# Changing a nanobody against a FlgD Ig-like domain

The target is a bacterial FlgD Ig-like domain-containing protein.

Target sequence: MKRYAWAVLGLGLRAAGAAVSGAWGQTPPPVVELKQNYPNPFNPATTIPFALSGELFANGHRPRVTLKIYNVLAQLVVVPILQGTGEPLDNLELTCSSPSGCAYSAYWDGNVPRTGEQAASGVYLYQLTVDGRRYTKKMIVMK

Starting nanobody, numbered sequentially along the chain: DVQLVESGGGLVQPGGSLRLSCAASESISGDTLMAWYRQGPGEQRELVAVILSDGFTLYADSVKGRFTISRDNAKNMVYLLMSNLRPEDTAVYYCNRGFDGPWGQGTQVTVSS

A model of the two together, with the target as the first chain:
């Protein structure tokens, strides 16, 4: 079971614990935020942004990240690459030097590696896994 | 990581109804997918229905119009309401939060006259 020991990071608040809020803009940051792909709908390529909070990197931890794209039959279509490095997001260890966290983007050019063809029009699901926790959104290919 | 326990299966006549339940050991709020799969005798496991946290649903063609997936995030529950059941719906039904394992024990649904 995941431990939630972290309190809300507040601007100058003297609160103990997570629940003390008295300032505008005091919202708990999501530990993992999977964002809507853009463009959506897309043809042929899309970017899938996601963000990891700094607490995932605490104590030198390097979260392991996987991103998979599935069709409506739950068949794996592709493992897209991490923008900037070109590495497939397949149990990839990520690093972050910012105490507040880092933003990342995955890239899919719309090609299906198994067939060598462009993805057909339709609904696809993309699932981000970060240290075993799963986050899913839908996207639309429109040729 | 998350434990999922399926229940609600049983023996039912053709045309009958059942509601399957899936209890999750952790919160299913947020951007999570919940799904029902089934595996019939001698068959591969197949996707039956998907529900996303934003309410998007998707059904296999063989069950459209007969099955309804729903979720209650406050209770960490996912449901599959099955109506107008047919012998072909006979299978072990599994709840899952993704596209692969781990898989639970499932709950047996048998549609027989």
């Amino acid at each position: 079971m995941k431990r939630y020991a972290w309190a809300v990071l507040g601007l100058g608040l003297r609160a103990a614990g997570a629940a003390v809020s008295g300032a505008w803009g005091q919202t708990p940051p999501p530990v993992v935020e999977l964002k809507q792909n853009y463009p959506n709908p897309f043809n042929p390529a899309t970017t899938i942004p996601f963000a990891l909070s700094g607490e995932l990197f605490a104590n030198g931890h390097r979260p392991r990240v996987t991103l998979k794209i599935y069709n409506v039959l739950a068949q794996l279509v592709v493992v897209p690459i991490l923008q900037g490095t070109g590495e497939p997001l397949d149990n990839l260890e990520l690093t972050c030097s910012s105490p507040s966290g880092c933003a990342y983007s995955a890239y899919w050019d719309g090609n299906v590696p198994r067939t060598g063809e462009q993805a057909a029009s339709g609904v696809y699901l993309y699932q981000l896994t970060v240290d075993g926790r799963r986050y899913t959104k839908k996207m639309i290919v429109m040729k | 990581d998350v434990q999922l326990v399926e229940s609600g299966g049983g023996l039912v006549q053709p045309g009958g109804s059942l509601r399957l339940s899936c209890a999750a050991s952790e919160s299913i709020s947020g951007d999570t997918l919940m799904a029902w799969y089934r595996q019939g005798p001698g068959e591969q496991r197949e996707l039956v229905a998907v529900i996303l946290s934003d309410g998007f649903t998707l059904y296999a063609d063989s069950v459209k119009g007969r099955f309804t997936i729903s979720r209650d995030n406050a209770k960490n529950m996912v449901y599959l309401l099955m109506s107008n059941l047919r012998p072909e719906d006979t299978a072990v039904y599994y709840c899952n939060r993704g596209f692969d394992g781990p898989w639970g024990q499932g709950t047996q649904v048998t549609v027989s006259s």

Every structure and outcome here comes from computational prediction, not measurement.

## 1. Leu58 to Ala, Phe99 to Ile

In the starting nanobody, our first template, CDR2's Leu58 rests on target Val72, while CDR3's Phe99 covers target Tyr70, Ala74, Leu125 and Gln127. Is the predicted effect of these changes on affinity positive, negative or null?

Positive, and this mutant becomes the template. Ala58 still reaches target Val72, while Ile99 touches target Tyr70 and Ala74 and makes a backbone hydrogen bond to Gln127. Binder Leu47, Leu52 and Phe56 gain contacts with target Leu73, Lys138 and Val72, respectively. Smaller side chains may let the surfaces settle together, though neither change can be credited alone.

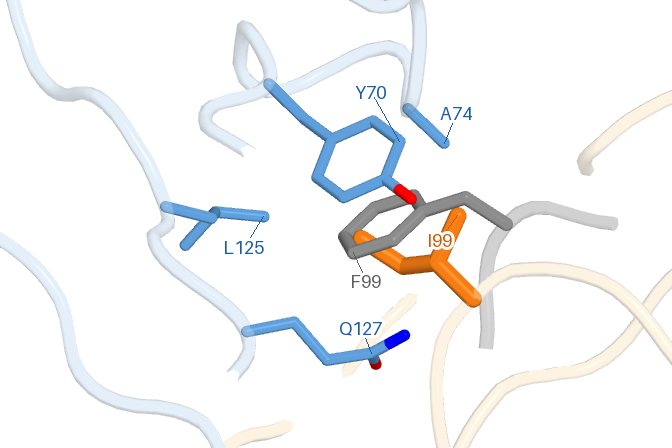
Phe99 to Ile, with the old side chain gray, the new one orange, and target Tyr70, Ala74, Leu125 and Gln127 blue. Here and below, any dashes link polar atoms that lie close in one sampled model; some don't hold up in repeat predictions, and the text doesn't count them.

## 2. Asp31 to Ser, Asp100 to Gly

Asp31 in CDR1 forms a salt bridge with target Lys137 and pairs backbone to backbone with target Thr136. Asp100 in CDR3 hydrogen-bonds to target Tyr70 and Arg134. Would swapping the template for this mutant improve predicted binding?

No, it would be a large setback. The mutant cannot be reliably placed on the target. Removing two negative charges probably weakens attraction to this lysine- and arginine-rich site.

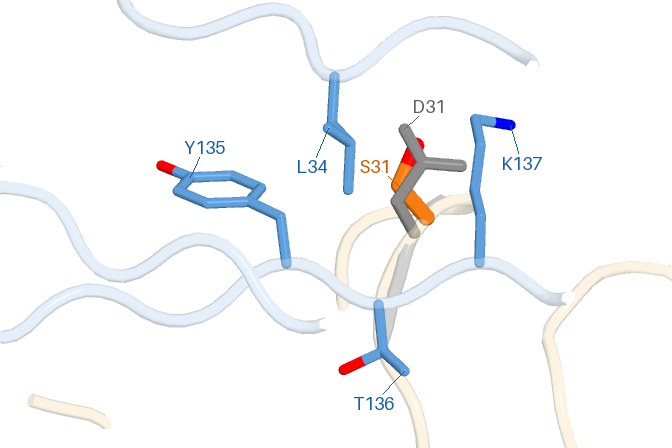
Asp31 to Ser, beside target Tyr135, Thr136 and Lys137.

## 3. Asp31 to Ser, Asp100 to Val

Again the changes replace Asp31, the partner of target Lys137, and Asp100, which bonds to target Tyr70 and Arg134. Is modelled binding worse or better than the template's?

Far worse, with no dependable arrangement of the complex. Branched valine and flexible glycine both fare badly alongside Ser31, suggesting that the lost charges matter more than the shape at position 100.

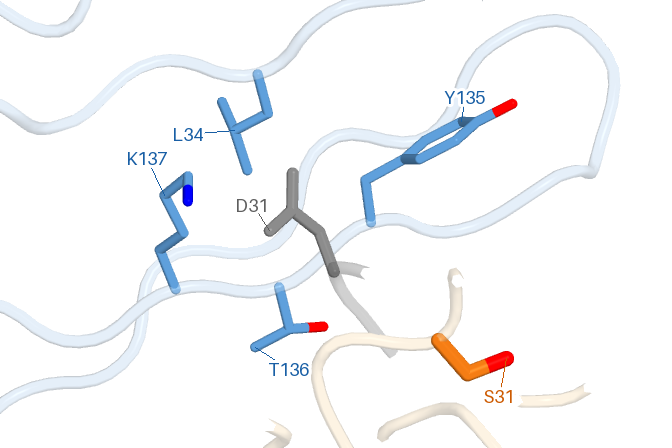
Asp31 to Ser, laid onto the template's pose near target Thr136 and Lys137.

## 4. Leu52 to Tyr, Ala58 to Gly

In CDR2, Leu52 lies against target Lys138 and Ala58 against target Val72. Going by predicted binding, would you regret ordering this mutant?

Probably, since expected binding falls sharply and the binder's position becomes uncertain. Tyrosine may be too bulky, while glycine removes the remaining side chain at 58 and may loosen the backbone. Either could be responsible.

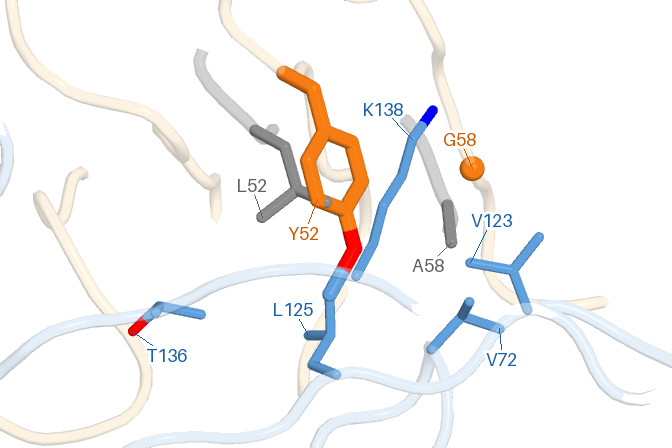
Leu52 to Tyr and Ala58 to Gly, with target Val72, Val123, Thr136 and Lys138.

## 5. Thr32 to Asp

Thr32 in CDR1 only grazes target Thr136. Does aspartate here reduce the binder's predicted affinity?

Yes, it does. Asp32 finds no lasting partner, and binder Glu26 loses its salt bridge with target Arg133. A new charge beside binder Asp31 may shift the loop. Even near a positive surface, an acid seems to need a suitably placed partner.

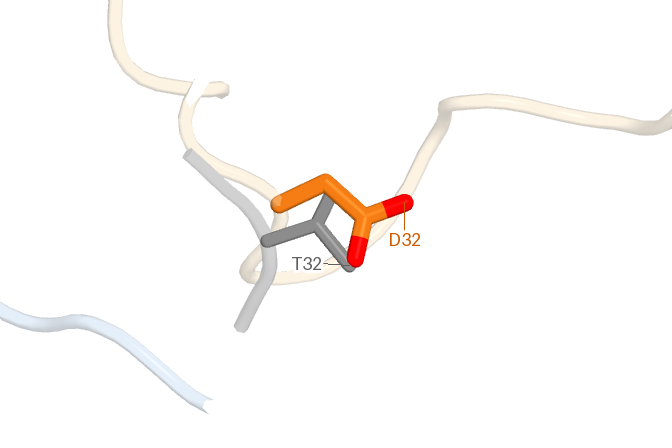
Thr32 to Asp, with no target residue close enough to draw.

## 6. Phe56 to Leu, Ile99 to Phe

Phe56 in CDR2 spans target Val72, Val123 and Lys138, while Ile99 meets target Tyr70, Ala74 and Gln127. Do these changes disrupt the modelled association?

Yes, severely, leaving no trustworthy view of the contacts. Leucine may cover the two valines less well than a broad ring. Phe99 was tolerated in the starting nanobody, which casts suspicion on Leu56 without isolating its effect.

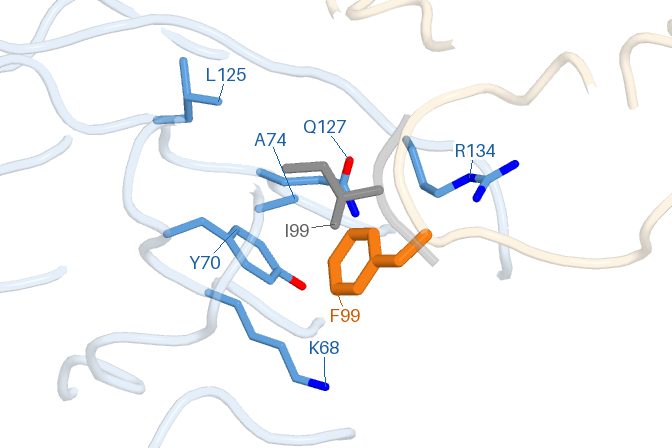
Ile99 to Phe, laid onto the template's pose among target Tyr70, Ala74, Leu125 and Gln127.

## 7. Tyr59 to Trp

Tyr59 in CDR2 brushes target Leu73. Is the computed effect of tryptophan on affinity positive, negative or null?

Negative. Trp59 makes no consistent contact with the target, so its larger ring adds no dependable packing. The loss of such a light contact does not readily explain the decline.

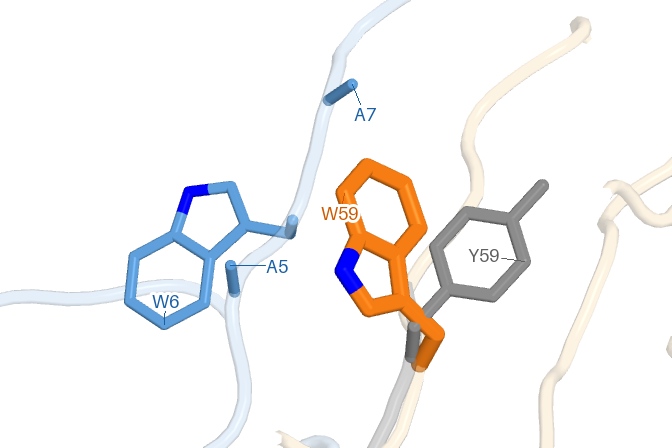
Tyr59 to Trp, with the template laid onto the mutant's pose and target Ala5, Trp6 and Ala7 drawn.

## 8. Asp31 to Tyr, Asp100 to Asn

The template's Asp31 holds target Thr136 and Lys137, and its Asp100 bonds to target Tyr70 and Arg134. Would adopting this mutant improve expected binding?

No, it is a major step back, and no clear binding mode emerges. Asparagine keeps roughly aspartate's shape and can still hydrogen-bond, so lost charge is again a plausible cause. Tyrosine's bulk could also contribute.

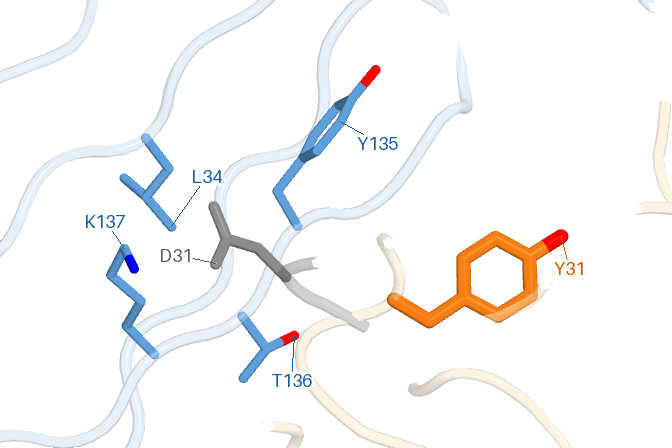
Asp31 to Tyr, laid onto the template's pose beside target Tyr135, Thr136 and Lys137.

## 9. Asp31 to Gln, Leu52 to Lys

Binder Asp31 and Leu52 contact neighbouring target lysines, Lys137 and Lys138. Is predicted binding worse or better with glutamine and lysine in their places?

Much worse, and the new contacts are too uncertain to describe. Glutamine cannot form the salt bridge, and Lys52 would bring a positive charge near target Lys138. Both changes probably spoil the charge match.

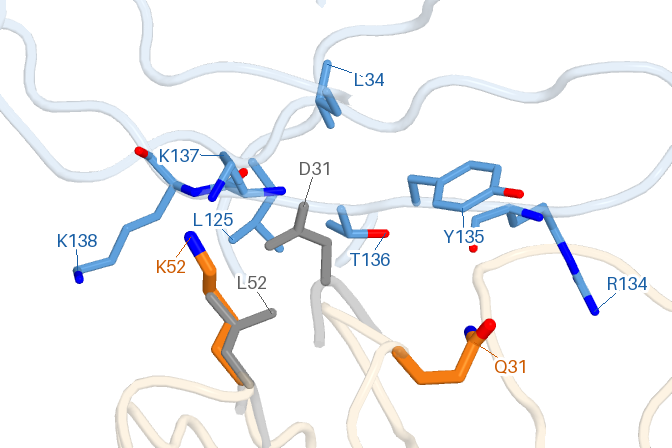
Asp31 to Gln and Leu52 to Lys, laid onto the template's pose along target Thr136, Lys137 and Lys138.

## 10. Leu33 to Pro, Gly98 to Arg

Leu33 in CDR1 sits against target Thr136, and Gly98 in CDR3 skims target Gln127 and Arg134. Is this an order you would regret, judging by modelled binding?

Probably, because it is predicted to bind far worse, with no settled placement. Proline may distort CDR1, while arginine would add bulk and like charge beside target Arg134. Their effects cannot be separated.

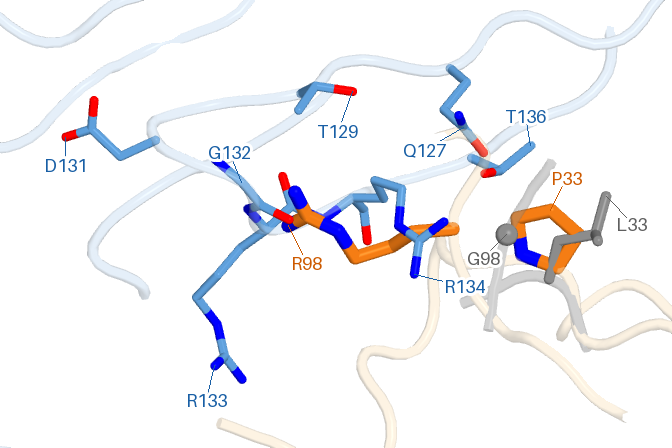
Leu33 to Pro and Gly98 to Arg, laid onto the template's pose near target Gln127, Arg134 and Thr136.

## 11. Arg97 to Asp

Arg97 in CDR3 lies close to target Arg133 and makes a backbone hydrogen bond to target Arg134. Does aspartate here reduce predicted affinity?

No, it raises it, and this mutant becomes the template. Asp97 forms a salt bridge with target Arg134. This single change probably helps twice, relieving repulsion between arginines and adding an attraction.

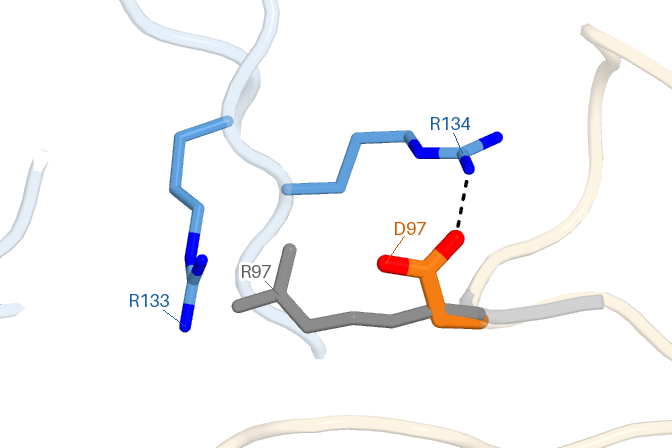
Arg97 to Asp, beside target Arg133 and Arg134.

## 12. Leu52 to Phe

In the new template, Leu52 still leans on target Lys138. Does phenylalanine disrupt the predicted association?

Yes, greatly, and the binder has no convincing position on the target. Phenylalanine remains hydrophobic, so size or shape is the likely problem. Together with the earlier Tyr52 mutant, this suggests little room for an aromatic ring.

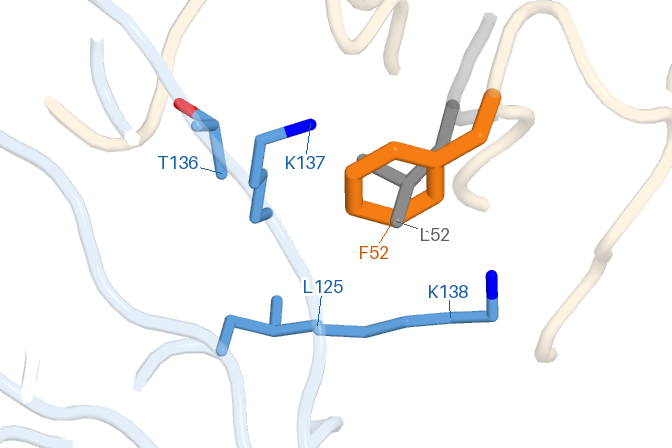
Leu52 to Phe, with target Leu125, Thr136, Lys137 and Lys138.

## 13. Asp31 to Phe, Asp54 to Lys

Asp31 touches target Tyr135 and Thr136 and forms a salt bridge with target Lys137. Asp54 in CDR2 forms another with target Lys138. Is the expected effect of these changes on affinity positive, negative or null?

Strongly negative, with no reliable complex to inspect. Neither replacement can keep its salt bridge, and Lys54 probably repels the lysine that aspartate attracted.

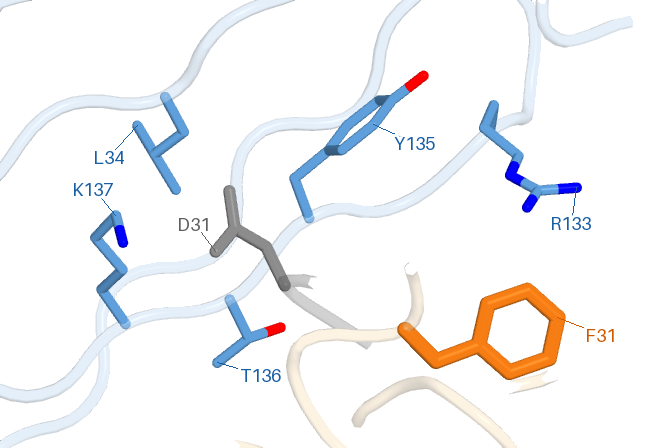
Asp31 to Phe, laid onto the template's pose near target Tyr135, Thr136 and Lys137.

## 14. Leu33 to Thr, Tyr59 to Glu

Binder Leu33 presses against target Thr136, while binder Tyr59 just reaches target Leu73. Would replacing the template with this mutant improve computed binding?

No, it is a large setback, and the binding geometry is unresolved. Threonine offers less hydrophobic surface, and glutamate may sit poorly beside a leucine. Both mutants lacking Leu33 fare badly, but each carries a second change.

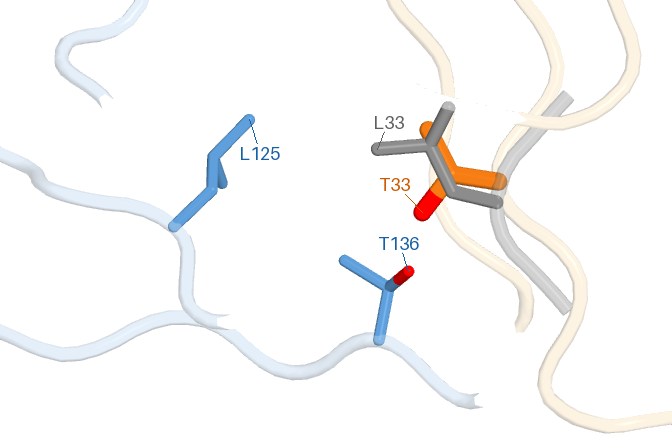
Leu33 to Thr, beside target Leu125 and Thr136.

## 15. Met34 to Arg, Ile99 to Met

Met34 in CDR1 has no regular target contact. Ile99 touches target Tyr70, Ala74 and Leu125 and makes a backbone hydrogen bond to Gln127. Is predicted binding worse or better with these changes?

Better, and both are kept. Met99 retains only target Tyr70 and Ala74, and Arg34 has no consistent partner on the target. Elsewhere, binder Asp97 gains a backbone hydrogen bond to target Gln127, and binder Asp31 adds packing against target Lys137. Flexible methionine may let CDR3 settle differently, or Arg34 may act indirectly; the contacts do not distinguish these explanations.

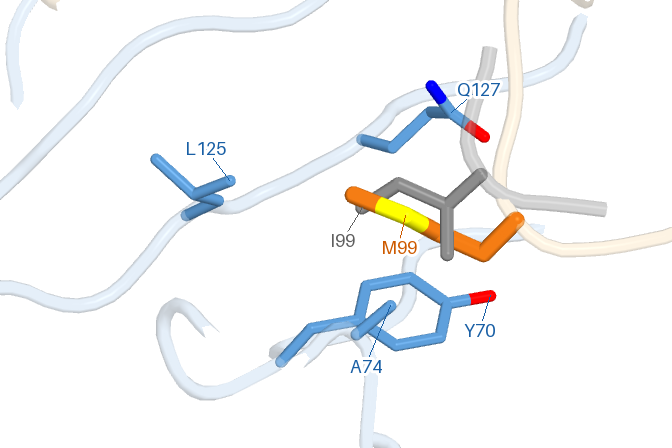
Ile99 to Met, with target Tyr70, Ala74, Leu125 and Gln127.

## What this target wants

The last mutant is the best overall and is predicted to bind far better than the starting nanobody, with a confidently modelled interface. Its net changes are Met34 to Arg, Leu58 to Ala, Arg97 to Asp and Phe99 to Met.

Final sequence: DVQLVESGGGLVQPGGSLRLSCAASESISGDTLRAWYRQGPGEQRELVAVILSDGFTAYADSVKGRFTISRDNAKNMVYLLMSNLRPEDTAVYYCNDGMDGPWGQGTQVTVSS

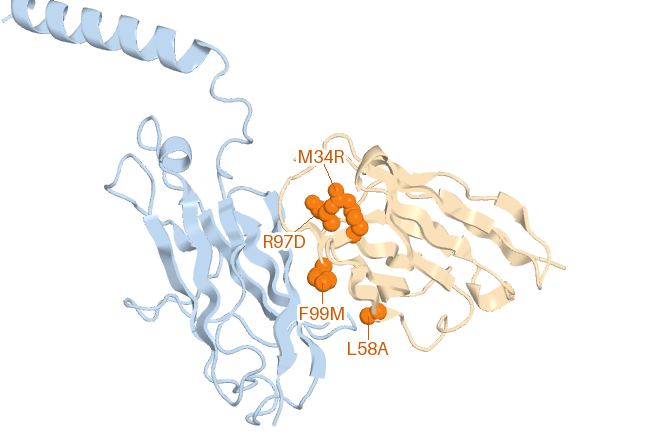
The final complex, with the target pale blue, the binder pale orange and side chains that differ from the start as orange spheres.

The predictions favor acids placed directly opposite the positive residues on the target's strands. Binder Glu26 pairs with target Arg133, Asp31 with Lys137, Asp54 with Lys138, Asp97 with Arg134, and Asp100 with Lys68 and Arg134. Only Asp97 is tested alone, although every mutant replacing Asp31 fares far worse. Hydrogen bonds from binder Asp31, Asn96, Asp97 and Gly101 reinforce these pairs.

They also favor hydrophobic side chains of fitting size: Leu33 and Leu52 against target Thr136, framework Leu47 against target Leu73 and Ala74, aromatic Phe56 and small Ala58 against target Val72, and methionine or isoleucine at 99 against target Tyr70 and Ala74. Most of these preferences rest on contacts or paired changes.

The predictions argue against removing the paired acids, putting an aromatic ring at 52, or introducing Asp32 or Trp59. Less directly, they also disfavor positive charges at binder positions 52, 54 and 98, which face the target's own lysines and arginines.